Student: Which surface of the target, a DUF1064 domain-containing protein from Methanobrevibacter sp., does this 77-residue minibinder cover?

The target is: MEDWQYKQLKKVKDRLNNINKSIEPSKKKKNIDNRAEKVIWGVLCEKQRVGEIDELYRKVSFPLISTRTYGDKEVRGCKMVVDFLYNDKELGWVAKDVKKYETQEYKIRKKIFLMAYVSTGKLTFIDTNNIVYKKNESR

The starting binder is: MSDYEREQQERLRAAARESRRIVAAMLAELDELLAIAEQLDEATGGGDEDVQETIRRIERARRFLEIIRGLQADPDQ

Tutor: Its two helices cover a largely hydrophobic surface, edged with charges, that runs from the target's N-terminal helix across several strands to a later helix. All structures here are modeled, so every effect on binding is a prediction, not a measurement. Each variant is built from and compared with the incumbent, the best design so far.

Student: What comes of the binder changes Tyr4→Asp, Ser19→Ala and Ala61→Ser?

Tutor: They are predicted to improve binding, and this variant becomes the incumbent. In helix 1, Ala19 settles against target Tyr117, which serine only grazes. In helix 2, Ser61 adds a hydroxyl and a hydrogen bond to target Asn20. Either could help, while position 4 makes no lasting contact.

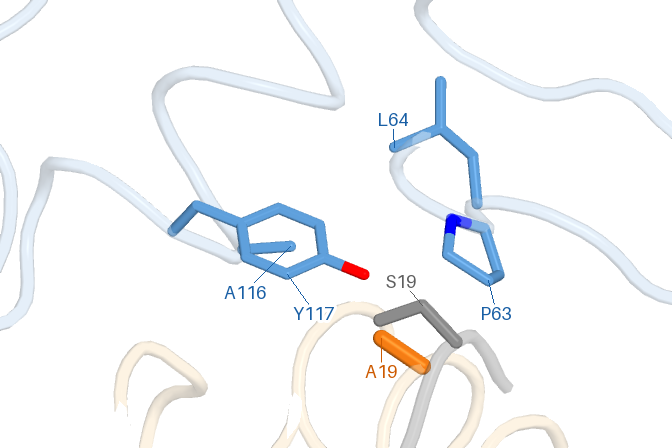
Ser19→Ala, with the old side chain gray, the new one orange, and target Pro63, Leu64, Ala116 and Tyr117 blue. Here and below, any dashes link polar atoms that lie close in one sampled model; the description keeps to bonds found in a majority of the models.

Student: And Glu29→Asp with Phe64→Asn?

Tutor: That variant ranks far lower. The shorter Asp29 loses the salt bridge to target Arg15, and polar Asn64 gives up the ring's packing against target Tyr57 and Val60. Keeping a charge may count for little without the reach.

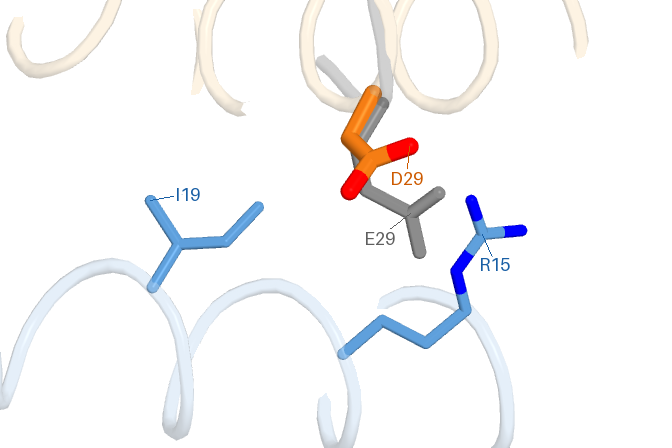
Glu29→Asp beside target Arg15 and Ile19.

Student: How do Glu18→Leu, Ile22→Ala and Leu71→Ala fare?

Tutor: They underperform in silico. Leu18 cannot keep glutamate's hydrogen bonds to target Ser66 or its salt bridge to target Arg68. Ala22 loses target Pro63 and Ile65, and Ala71 loses target Leu85 and Trp93, so less hydrophobic surface is probably buried.

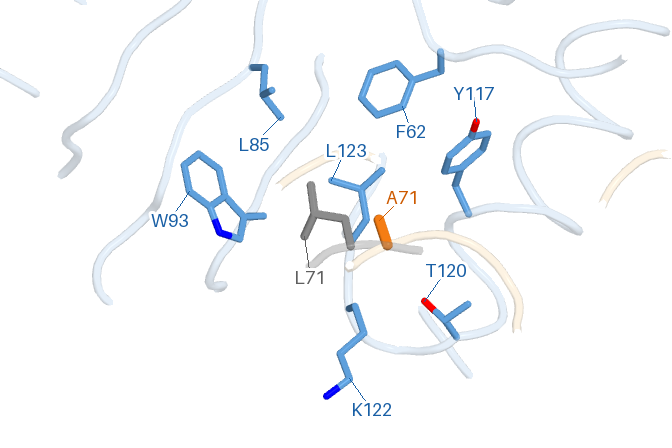
Leu71→Ala near target Leu85, Trp93 and Leu123.

Student: What about Ile58→Met, Phe64→Trp and Gln72→His?

Tutor: Together they are predicted to impair binding severely. Each keeps its target partners: Leu16 for Met58, Tyr57 and Val60 for Trp64, and Tyr117 for His72. Elsewhere, binder Ala73 loses a backbone hydrogen bond to target Ala116, but the contacts don't explain so large a drop.

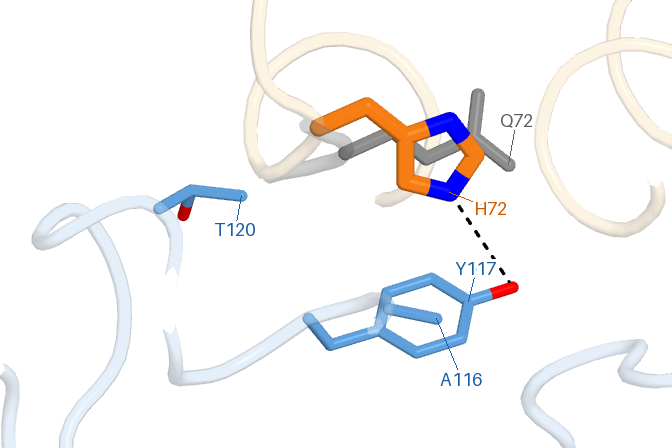
Gln72→His beside target Ala116, Tyr117 and Thr120.

Student: What happens with Glu18→Asp, Met26→Arg and Asp48→His?

Tutor: The ranking is about level, and the incumbent stays. Asp18 preserves the bonds to target Ser66 and Arg68. Arg26 trades target Ile23 for contact with target Ile19 and a hydrogen bond to target Ser22, while loop position 48 still meets target Met1.

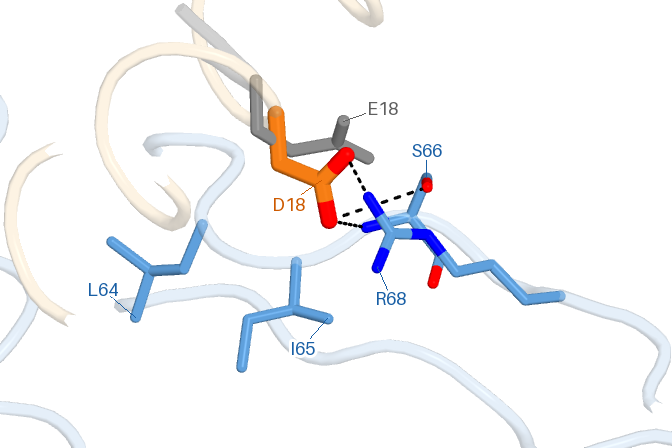
Glu18→Asp beside target Ile65, Ser66 and Arg68.

Student: And Glu18→Arg, Glu32→Asp and Ile67→Glu?

Tutor: This variant underperforms badly in silico. Positions 18 and 32 lose their salt bridges to target Arg68 and Arg15 respectively, one with its charge reversed, the other shortened. Glu67 abandons target Tyr57 and Trp93, aromatic neighbors that likely suit isoleucine better than a carboxylate.

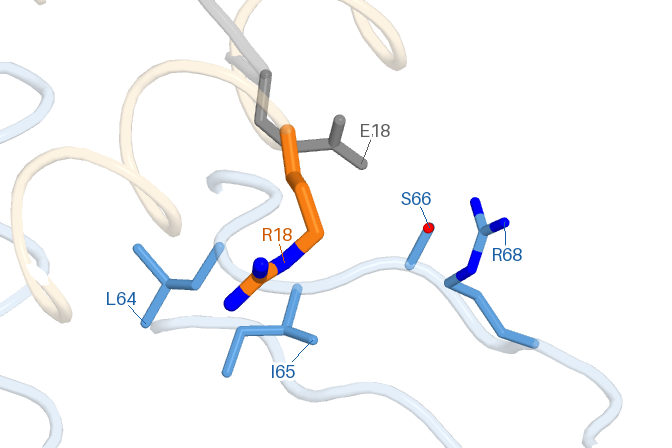
Glu18→Arg near target Leu64, Ser66 and Arg68.

Student: Where do Ile68→Met and Asp74→Asn land?

Tutor: They rank higher, and both carry forward. Ile68 contacts target Phe62, whereas the longer, flexible methionine also reaches target Pro63 and Tyr117, plausibly filling that patch better. Asn74 only brushes target Lys122, though its contribution can't be separated out.

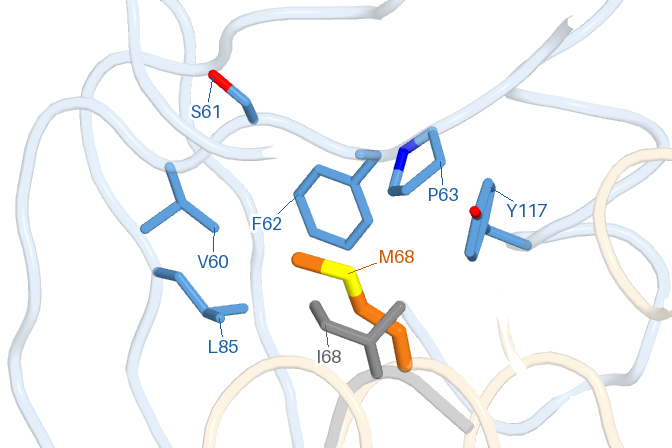
Ile68→Met among target Phe62, Pro63 and Tyr117.

Student: What do Gln8→Glu and Ile58→Tyr do?

Tutor: The pair is predicted to impair binding greatly. Glu8 gains a salt bridge to target Lys111, and Tyr58 still lies against target Leu16, but binder Met26 loses target Ile19. A bulky ring may fit poorly where isoleucine sits, though the contacts don't establish that.

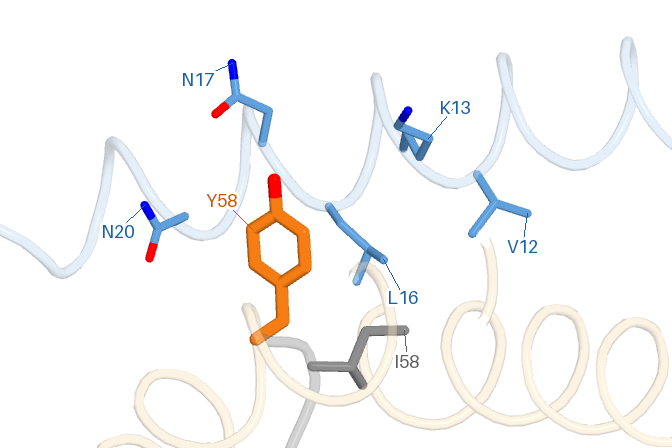
Ile58→Tyr near target Val12, Leu16 and Asn20.

Student: How about Leu33→Met, Arg57→Trp and Gly70→Gln?

Tutor: They rank much lower. Met33 shifts from target Arg15 and Leu16 toward target Leu9 and Lys13. Trp57 keeps target Leu16 but lacks arginine's hydrogen bond to target Asn17, and position 70 remains peripheral. The fit along the target's first helix probably suffers.

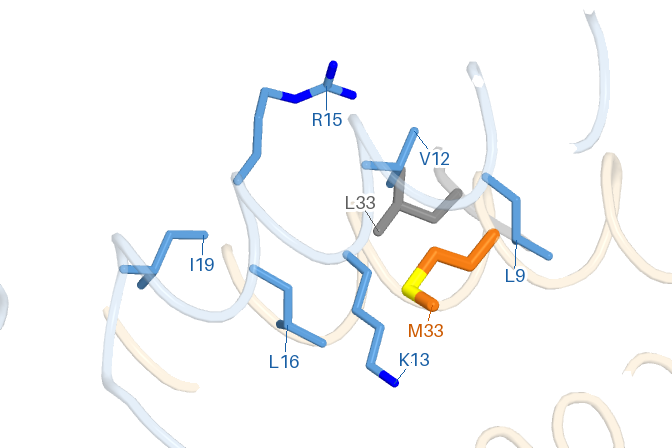
Leu33→Met beside target Leu9, Val12, Lys13 and Leu16.

Student: And Ala19→Asn with Arg63→Trp?

Tutor: In silico, they underperform by a wide margin. Trp63 exchanges a salt bridge with target Glu55 for contact with target Tyr57. The larger Asn19 adds target Ala116, while binder Leu12 and Ala15 lose target Ile112, suggesting that helix 1 is nudged away.

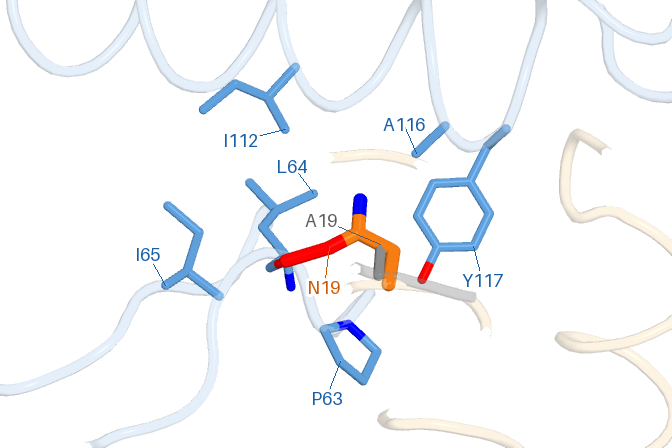
Ala19→Asn near target Leu64, Ile112 and Ala116.

Student: What follows from Leu12→Met, Gln72→Asp and Ala73→Pro?

Tutor: These are predicted to impair binding. Met12 retains target Ile112 but loses target Lys111 and Met115. In the tail, Asp72 forfeits both packing and a hydrogen bond with target Tyr117, and Pro73 finds no stable partner. Losses at either end could matter.

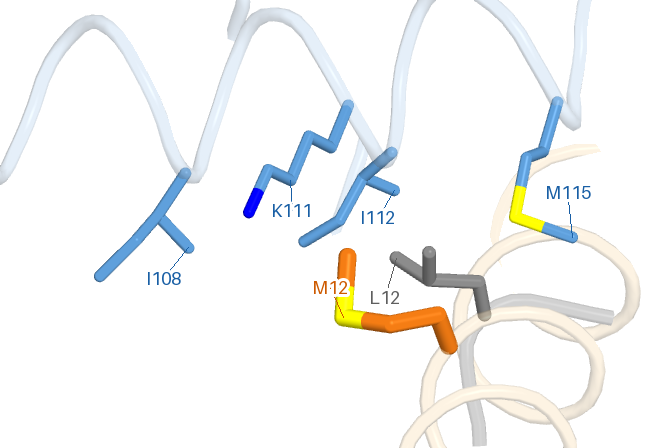
Leu12→Met beside target Lys111, Ile112 and Met115.

Student: How do Gly70→Ala and Pro75→Asn compare?

Tutor: They roughly tie with the incumbent and aren't kept. Ala70, like glycine, merely skims target Lys122. Asn75 gains a hydrogen bond to that lysine, but such a bond at the rim may add little because water competes for it.

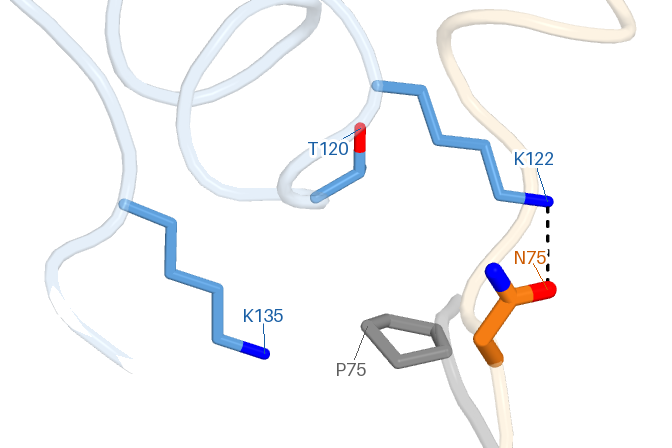
Pro75→Asn near target Thr120, Lys122 and Lys135.

Student: What of Gln8→Ser, Leu30→Phe and Leu71→Met?

Tutor: The variant ranks lower. Phe30 adds target Leu16 and Ile23, Met71 adds target Phe62, and Ser8 loses a faint contact with target Lys111. Meanwhile, binder Gln72 loses its hydrogen bond to target Tyr117, so the new packing may come at the expense of fit elsewhere.

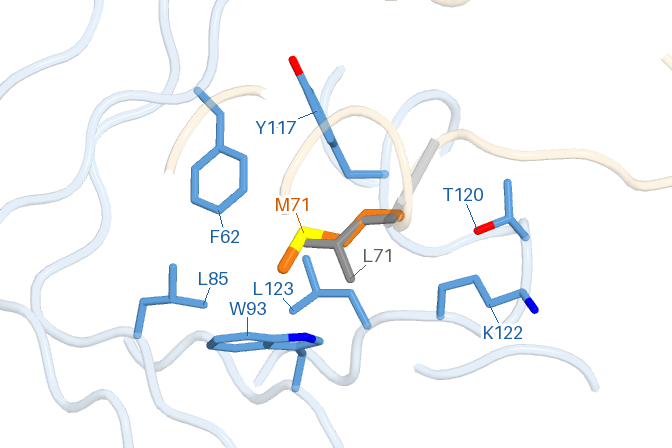
Leu71→Met among target Phe62, Trp93 and Leu123.

Student: And Gln8→Glu, Asp48→Ser and Phe64→Leu?

Tutor: This variant outperforms the incumbent in silico and replaces it. Glu8 forms a salt bridge with target Lys111, Leu64 holds target Tyr57 and Val60 with less bulk, and position 48 stays marginal. No single change can take the credit, but Glu8's presence here points to Tyr58 as the earlier liability.

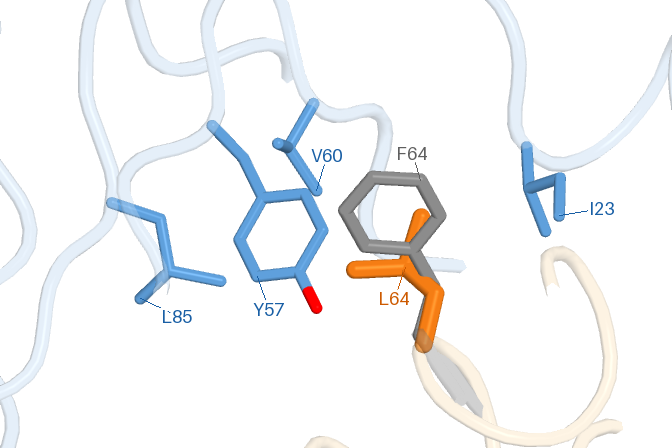
Phe64→Leu beside target Tyr57 and Val60.

Student: What is the effect of Ala16→Arg, Glu29→Gln and Leu65→Tyr?

Tutor: They are predicted to impair binding. Arg16 leaves target Met115 and hydrogen-bonds to target Ser119, while Tyr65 adds target Pro63. However, neutral Gln29 loses the salt bridge to target Arg15, and binder Glu8 and Leu12 disengage from target Lys111, which may outweigh those gains.

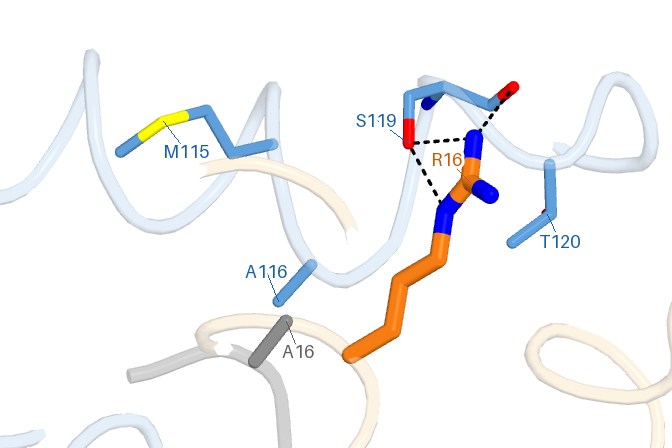
Ala16→Arg near target Met115, Ala116 and Ser119.

Student: How about Glu18→Ile and Arg21→Trp?

Tutor: Predicted binding is essentially unchanged, so the incumbent stands. Ile18 loses the bonds to target Ser66 and Arg68, while Trp21 removes a positive charge near that same arginine. Lost attraction and relieved repulsion may cancel, or this edge may matter little.

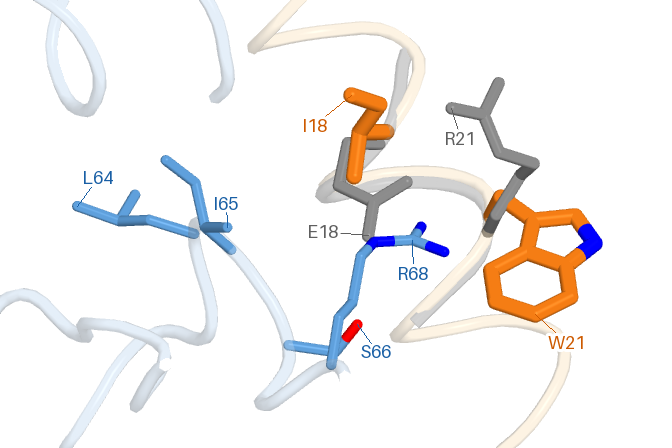
Glu18→Ile and Arg21→Trp near target Ser66 and Arg68.

Student: And Glu29→Tyr, Leu30→Lys and Arg57→Ser?

Tutor: That combination ranks lower. Tyr29 rests against target Arg15 without glutamate's salt bridge. Lys30 brings a charge beside the target's hydrophobic Leu16 and Ile19, probably at a cost, and little Ser57 loses arginine's hold on target Leu16 and Asn17.

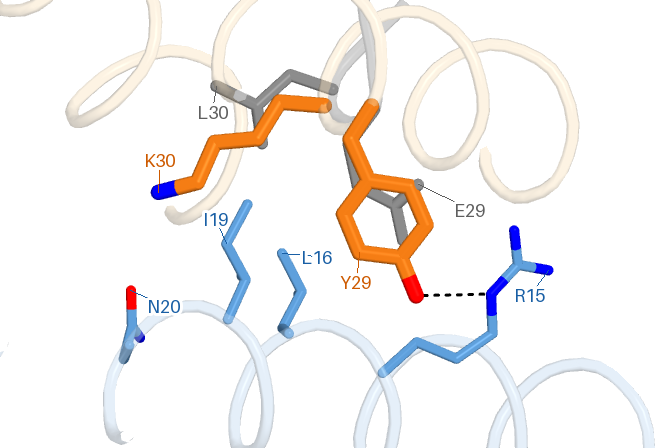
Glu29→Tyr and Leu30→Lys beside target Arg15, Leu16 and Ile19.

Student: What comes of Glu8→Gln, Ala19→Met and Leu71→Trp?

Tutor: They underperform heavily in silico. Gln8 drops the salt bridge to target Lys111, and Met19 loses the backbone hydrogen bond to target Leu64. Binder Leu12 and Ala15 leave target Ile112, as with Asn19, again suggesting crowding. Trp71 adds target Phe62 and Leu85 without rescuing the variant.

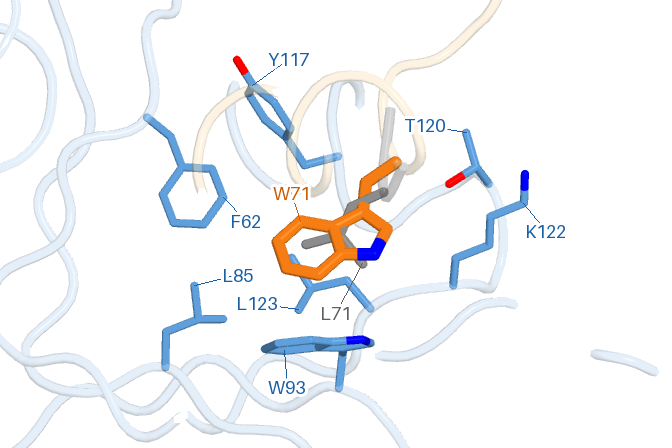
Leu71→Trp among target Phe62, Leu85 and Trp93.

Student: How do Ala19→Ser, Ile67→Thr and Met68→Ile fare?

Tutor: They rank far lower. Ser19 loses target Tyr117 and the backbone bond to target Leu64. The smaller, more polar Thr67 loses target Tyr57, and Ile68 swaps target Pro63 for target Tyr117. Looser packing over the strands is a plausible cause.

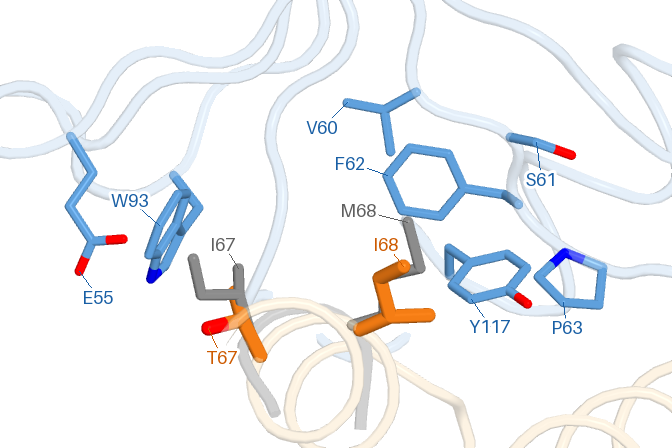
Met68→Ile and Ile67→Thr near target Phe62, Pro63, Trp93 and Tyr117.

Student: Which design is best overall?

Tutor: The incumbent carrying Tyr4→Asp, Gln8→Glu, Ser19→Ala, Asp48→Ser, Ala61→Ser, Phe64→Leu, Ile68→Met and Asp74→Asn. It ranks far higher than the start, with a confidently predicted interface.

Its sequence is: MSDDEREEQERLRAAAREARRIVAAMLAELDELLAIAEQLDEATGGGSEDVQETIRRIERSRRLLEIMRGLQANPDQ

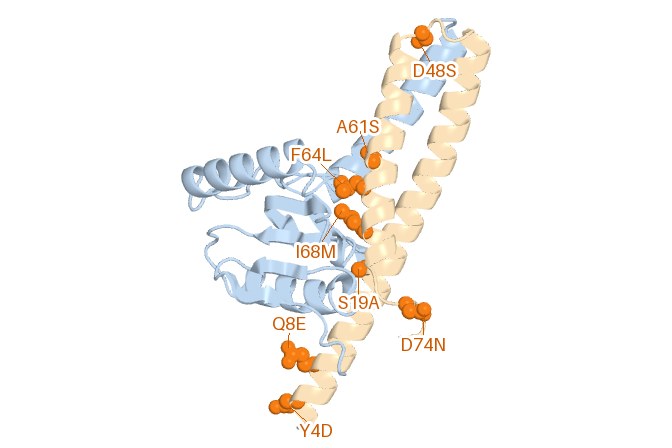
The final complex, with the target pale blue, the binder pale orange, and side chains that differ from the start as orange spheres.

Student: So what does this target want from a binder?

Tutor: The changes come in groups, so preferences at single positions are inferences. The predictions favor medium-sized hydrophobic side chains: binder Leu30, Leu33 and Ile58 along target Val12, Leu16 and Ile19, and binder Ile22, Leu64, Ile67, Met68 and Leu71 over the patch around target Tyr57, Phe62, Pro63 and Trp93. Near the target's later helix, they favor binder Leu12 with small alanines at 16 and 19.

Around that core, they favor polar groups that reach their partners: binder Glu8 for target Lys111, binder Glu29 and Glu32 for target Arg15, and binder Arg63 for target Glu55. Binder Arg57, Ser61 and Gln72 supply hydrogen bonds to target Asn17, Asn20 and Tyr117 respectively.

They disfavor extra bulk at binder positions 19 and 58, polar or charged replacements at 30, 64 and 67, and shortening or neutralizing the glutamates facing target Arg15. Above all, be wary of a larger side chain that gains contacts while its neighbors lose theirs.